Q: The target is ATP synthase subunit delta, from Candidatus Glassbacteria.
Target sequence: MNISSVSKEYAKALFLLGKLTGKLEEIEAELNSFNELVEGQRPLKNFLLMPQLSAESKVEVLKKALSGRVSPEFMKFLLVLTEKRREAQLAGICASYREEMNRFYKRLEVRIESAVELTGEEKEGLRAGLSKHLNLNVLMHASIDTRLIGGLVCHIGDTVYDGSIRRRIQRLANLMLKAKI
Starting binder: MSLREILRALRRELAEYDREFDRMLRGGKGRIKDPERFAWLIALYIIFLIALRREEEEEEEEEE
The structures are predicted, and the binding outcomes are computed from those predicted interfaces, not measured. What's the likely effect of G to A at position 30?

A: Likely no real change in predicted binding, so G30 stays in the parent sequence. G30 sits in the loop between the binder's two helices, where its backbone hydrogen-bonds to the target's Q52. A30 makes the same bond. That fits the outcome: the mutation adds only a methyl group, and the contact belongs to the backbone, not the side chain.

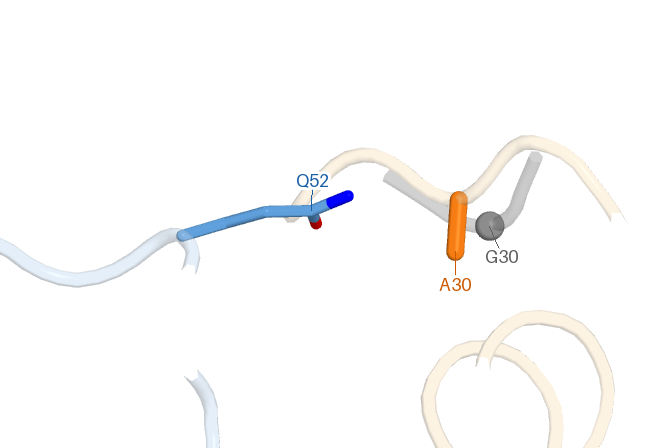
G30A in close-up, with the old side chain gray, the new one orange and the target's Q52 blue. Here and below, any dashes link polar atoms that lie close in one sampled model; the discussion ignores those that don't recur across predictions.

Q: Would the Y to K variant at position 45 hurt the binder's grip on the target?

A: Yes, it is predicted to weaken binding, and the parent sequence keeps Y45. This residue is on the binder's second helix, where it hydrogen-bonds to the target's Q41 and lies against Q41 and P43. With K45 the model no longer settles on a reliable placement, so there are no new contacts to read. A probable reason is the lost aromatic ring: lysine's flexible, charged chain is a poor substitute for a flat surface against proline.

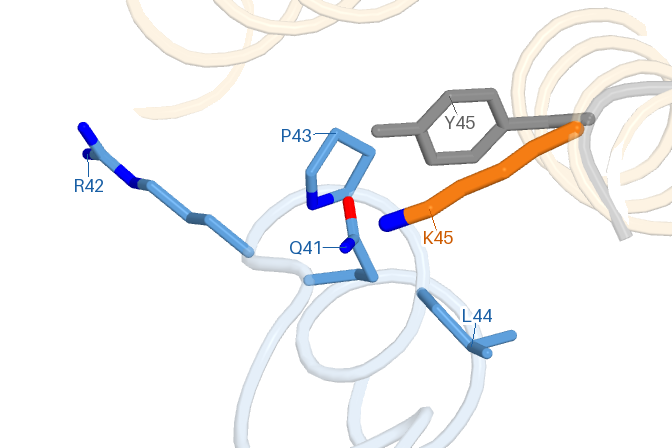
Y45K, laid onto the earlier design's pose, near the target's Q41, R42, P43 and L44.

Q: If the binder carried R to M at position 11, would its binding to the target get stronger?

A: No, it is predicted to weaken instead, so R11 stays. The contacts don't explain why. R11, on the first helix, has no steady contact with the target in the parent sequence, and the variant's placement is too uncertain to interpret. The mutation does remove a positive charge and add a greasy side chain, but how that lowers the prediction remains open.

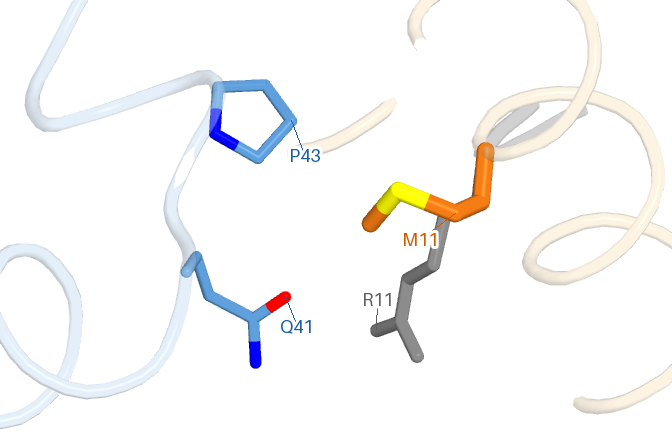
R11M in close-up, with the target's Q41 and P43.

Q: What's the likely effect of L to R at position 14?

A: Likely a loss in binding, by the model's estimate, and the mutation is dropped. L14 is on the first helix, where its greasy side chain rests against the target's P43. R14 leaves the complex without a dependable predicted pose. The likely problem is polarity: a long, charged side chain takes the place of a compact hydrophobic one beside a nonpolar proline.

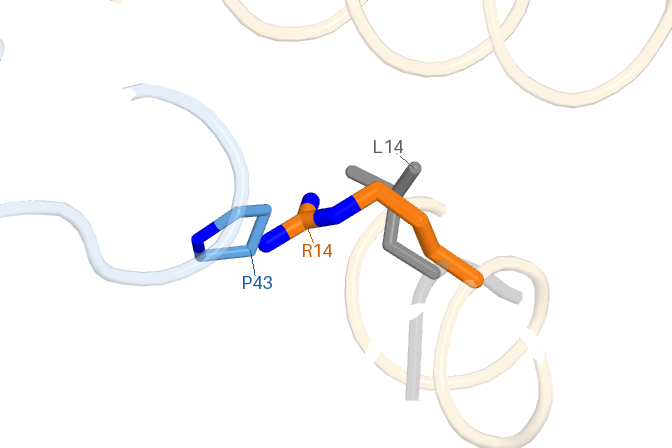
L14R, laid onto the earlier design's pose, near the target's P43.

Q: Would the E to A variant at position 60 hurt the binder's grip on the target?

A: No, predicted binding should hold steady, though the parent sequence keeps E60. The residue belongs to the run of glutamates at the end of the second helix. Neither E60 nor A60 has a steady contact with the target, so losing one negative charge there probably matters little to the interface.

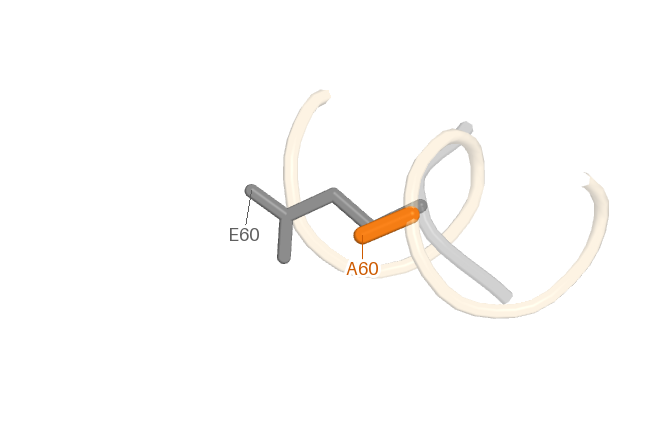
E60A in close-up, with no target residue near enough to be drawn.

Q: If the binder carried F to V at position 38, would its binding to the target get stronger?

A: No, the prediction is that it would weaken, so F38 remains. On the second helix, F38 fills a greasy patch formed by the target's F47 and L53. The V38 variant has no trustworthy predicted pose. Valine is still hydrophobic, so the likely shortfall is size and the missing ring: it offers much less surface to F47 and L53.

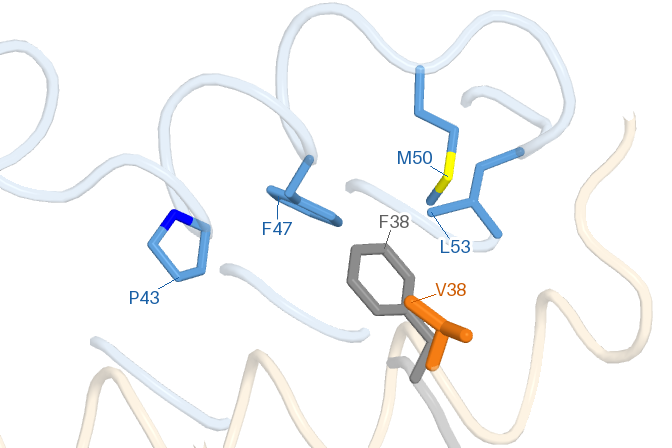
F38V in close-up, with the target's P43, F47, M50 and L53.

Q: What's the likely effect of M to I at position 24?

A: Likely no real change in modelled binding, and M24 stays in the parent sequence. M24, toward the end of the first helix, touches the target's Q52. I24 keeps that contact and also reaches M50. Both side chains are hydrophobic and similar in bulk, which may be why the swap is tolerated. The extra contact brings no clear gain.

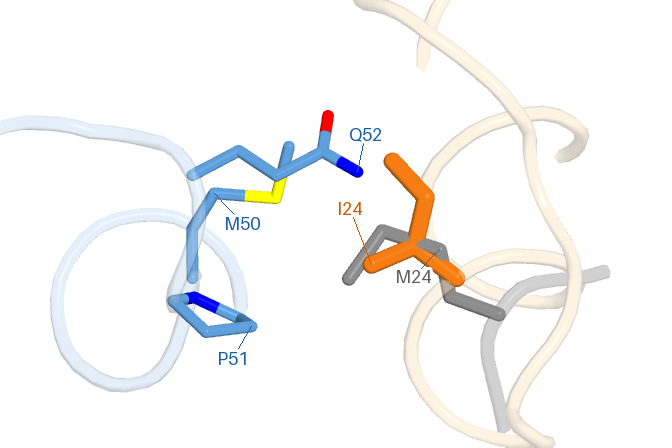
M24I in close-up, with the target's M50, P51 and Q52.

Q: Would the R to A variant at position 53 hurt the binder's grip on the target?

A: No, binding is expected to stay about the same, but the mutation isn't adopted. R53, late on the second helix, hydrogen-bonds to the backbone of the target's S33 and lies against L37. A53 is too short to keep either contact, and neighboring R54 also loses its hydrogen bond to the backbone of R69. With so little change in the outcome, these polar contacts at the edge seem to add little in this sequence.

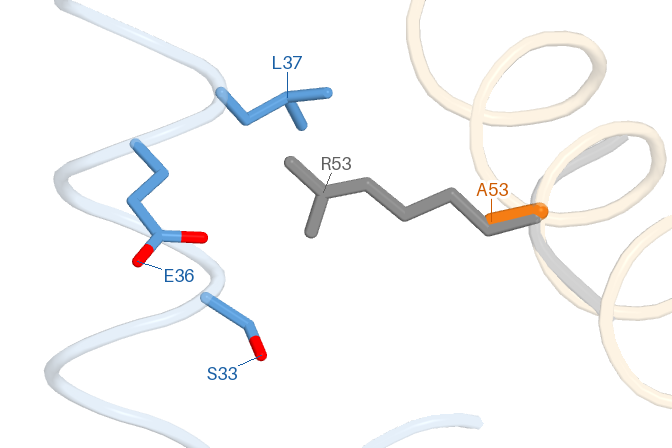
R53A in close-up, with the target's S33, E36 and L37.

Q: If the binder carried I to M at position 42, would its binding to the target get stronger?

A: Yes, it is predicted to get stronger, and M42 joins the parent sequence. Position 42 is on the second helix. I42 already touches the target's P43, F47 and V61; M42 keeps all three and adds L44. Elsewhere, D18 now meets P43, F21 meets L49 and I32 meets L53, while Y45 loses its packing against Q41. A likely reason is that methionine's longer, flexible, greasy chain covers more of this hydrophobic surface.

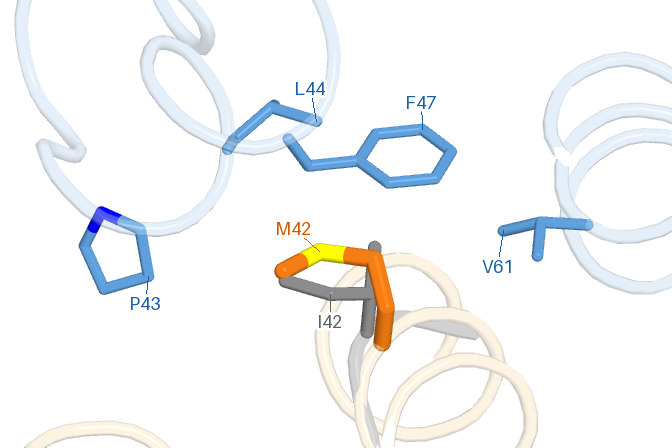
I42M in close-up, with the target's P43, L44, F47 and V61.

Q: With M42 in place, what's the likely effect of D to E at position 18?

A: Likely a loss in predicted binding, so D18 stays. In the current parent sequence, D18 on the first helix lies against the target's P43 and hydrogen-bonds to N46. E18 makes only marginal contact with R42 and N46. Three greasy contacts also disappear: F21 with L49, I32 with L53 and F38 with M50. The charge is unchanged, so the extra length is the likely trouble.

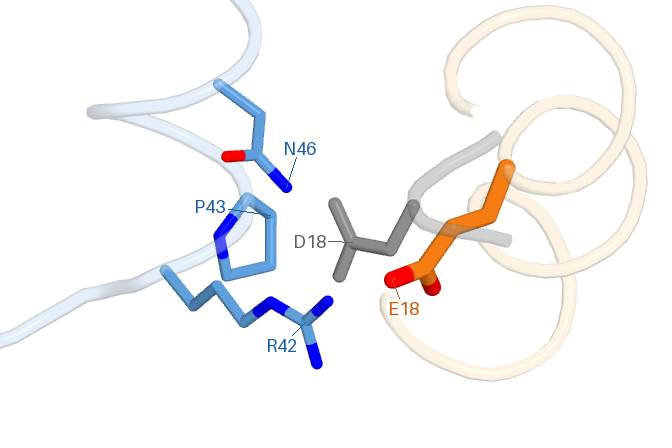
D18E in close-up, with the target's R42, P43 and N46.

Q: Would the F to Y variant at position 38 hurt the binder's grip on the target?

A: No, it is predicted to improve it by a wide margin, and Y38 enters the parent sequence alongside M42. F38 touches the target's F47, M50 and L53. Y38 keeps all three contacts, and its side chain adds a hydrogen bond to the backbone of F47. The likely advantage is that tyrosine retains the aromatic ring while its hydroxyl gives a polar group in the target a partner.

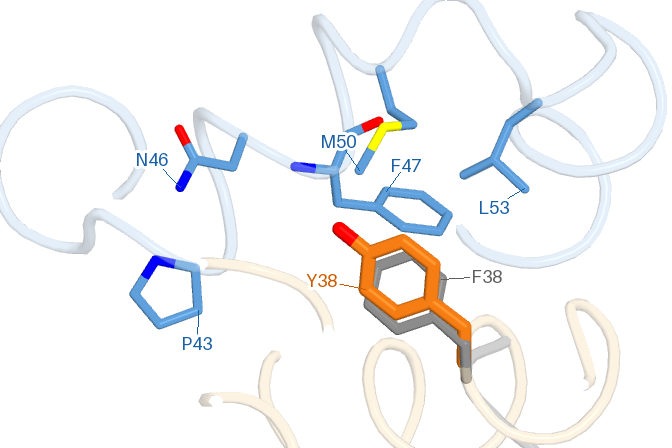
F38Y in close-up, with the target's P43, N46, F47, M50 and L53.

Q: If the binder carried the same swap, F to Y, at position 21, would its binding to the target get stronger?

A: No, modelled binding would stay about the same, and F21 is kept. On the first helix, F21 lies against the target's N46, L49 and M50, and Y21 does the same. Here the added hydroxyl finds no hydrogen bond with the target, so the ring probably does the same job with or without it.

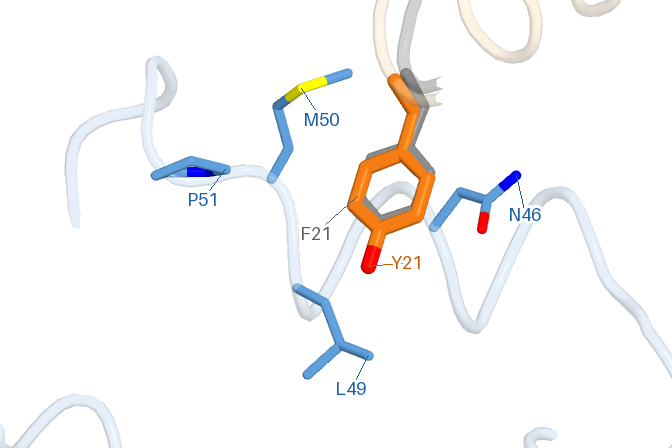
F21Y in close-up, with the target's N46, L49, M50 and P51.

Q: What's the likely effect of D to I at position 18?

A: Likely a large loss in predicted binding, so D18 stays in the parent sequence. I18 still touches the target's P43 but cannot hydrogen-bond to N46. W40 gains a contact with K64, yet I32 loses Q52, I50 loses R69, and Y38 loses its hydrogen bond to F47's backbone. Isoleucine brings neither charge nor polarity, a likely handicap beside N46 and the positively charged R42.

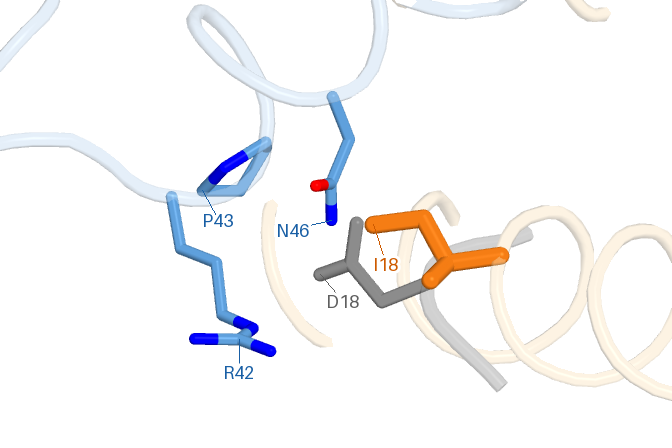
D18I in close-up, with the target's R42, P43 and N46.

Q: Would the L to H variant at position 14 hurt the binder's grip on the target?

A: Yes, it is expected to weaken binding, and L14 remains. H14 still rests against the target's P43, so that contact alone doesn't account for the loss. Farther away, Y38 gives up its hydrogen bond to the backbone of F47. As with R14, a more polar side chain replaces leucine beside proline, which may be part of the reason.

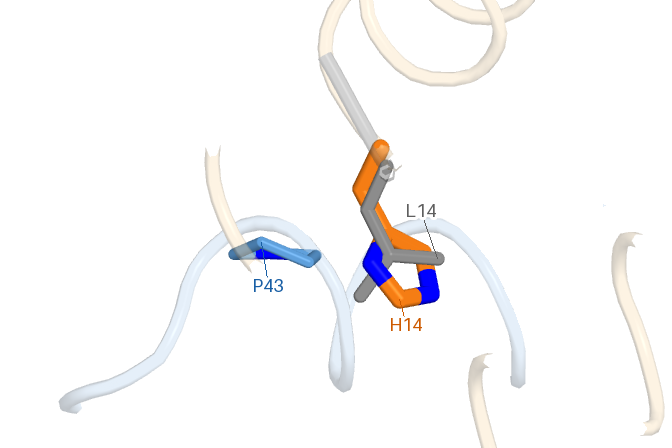
L14H in close-up, with the target's P43.

Q: If the binder carried I to V at position 47, would its binding to the target get stronger?

A: No, predicted binding would hold about level, and I47 stays. This second-helix residue lies against the target's A65 and R69, and V47 keeps both contacts. The G30 backbone also regains its hydrogen bond to Q52, without a clear benefit. Valine is only slightly smaller and just as greasy, which probably explains the tolerance.

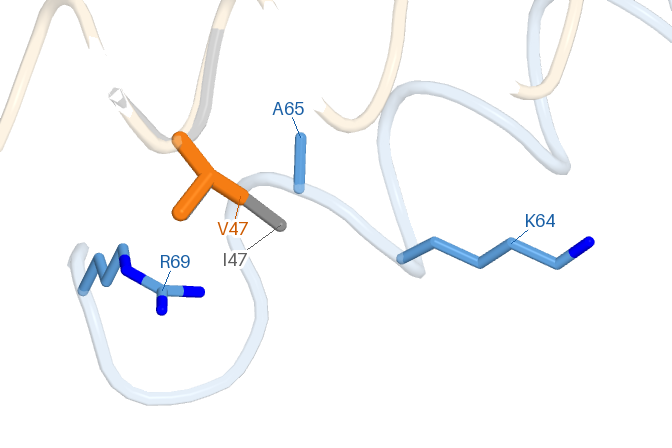
I47V in close-up, with the target's K64, A65 and R69.

Q: What's the likely effect of D to T at position 18?

A: Likely a loss in binding, according to the model, so the parent sequence keeps D18. T18 has only slight contact with the target's R42 and N46, in place of D18's packing against P43 and hydrogen bond to N46. Threonine is small and polar but uncharged, so the missing negative charge near R42 is a plausible cause.

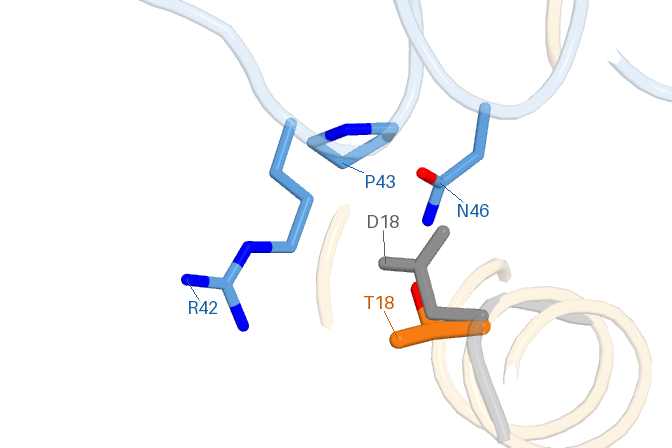
D18T in close-up, with the target's R42, P43 and N46.

Q: Would the Y to I variant at position 45 hurt the binder's grip on the target?

A: Yes, it is predicted to weaken binding severely, and Y45 stays. Y45 hydrogen-bonds to the target's Q41 and lies against Q41 and P43. With I45, the model gives no pose firm enough to read contacts from. Isoleucine is greasy where lysine is charged, yet both fare badly. What both lack is tyrosine's ring and hydroxyl, so those are the likely needs here.

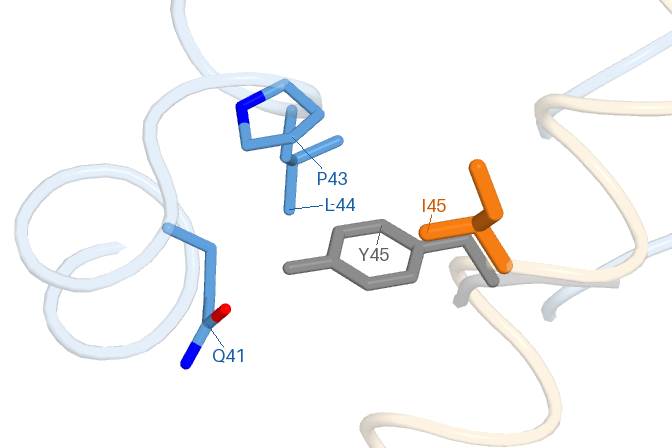
Y45I in close-up, with the target's Q41, P43 and L44.

Q: If the binder carried D to Q at position 18, would its binding to the target get stronger?

A: No, the prediction is again for weaker binding, and D18 is retained. Q18 keeps both the contact with the target's P43 and the hydrogen bond to N46, so those two aren't sufficient. G30's backbone gains its bond to Q52, but L14 loses P43 and Y38 loses its hydrogen bond to F47's backbone. Glutamine is longer than aspartate and uncharged, and either difference could contribute.

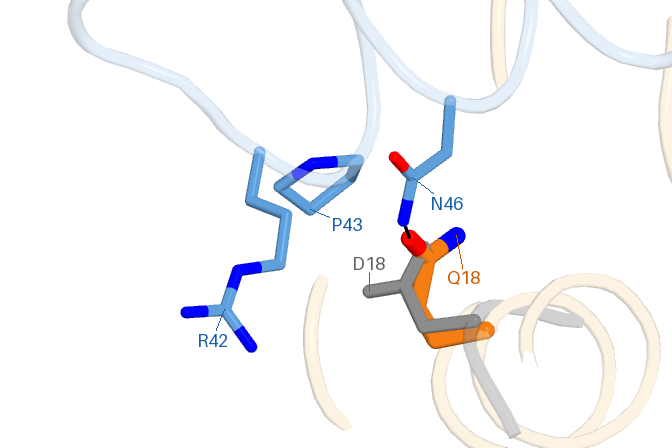
D18Q in close-up, with the target's R42, P43 and N46.

Q: Which design comes out best overall, and what does this target want from a binder?

A: The best is the parent sequence carrying I42M and F38Y, predicted to bind far better than the starting binder.
Final binder: MSLREILRALRRELAEYDREFDRMLRGGKGRIKDPERYAWLMALYIIFLIALRREEEEEEEEEE

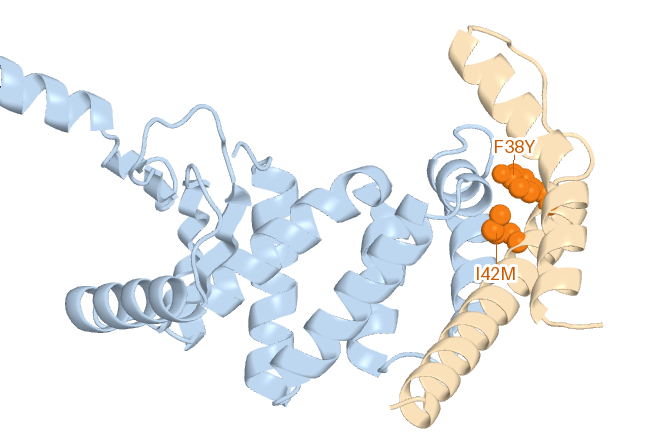
The whole final complex, with the target pale blue, the binder pale orange, and the side chains that differ from the start as orange spheres.

The predictions favor a greasy second helix with well-placed polar groups. Position 38 wants an aromatic ring against the target's F47, M50 and L53, and tyrosine's hydroxyl helps further; valine falls short. Position 42 favors a long, flexible hydrophobic chain across P43, L44, F47 and V61. Position 45 wants tyrosine beside Q41 and P43, since neither lysine nor isoleucine replaces it.

On the first helix, position 14 favors leucine against P43, and arginine or histidine there is best avoided. Position 18 favors aspartate near R42 and N46: glutamate, glutamine, threonine and isoleucine all lower the prediction, which suggests that a short side chain and a negative charge matter together. Position 11 favors arginine over methionine, for reasons the contacts don't show.

Other sites are more forgiving. Position 21 accepts phenylalanine or tyrosine, position 24 methionine or isoleucine, and position 47 isoleucine or valine. Alanine is tolerated at 30, 53 and 60, though 24, 30, 53 and 60 were tested only before M42 and Y38 were in place. D22 forms a salt bridge with the target's R42 in the final model, but no mutation tests how much it contributes.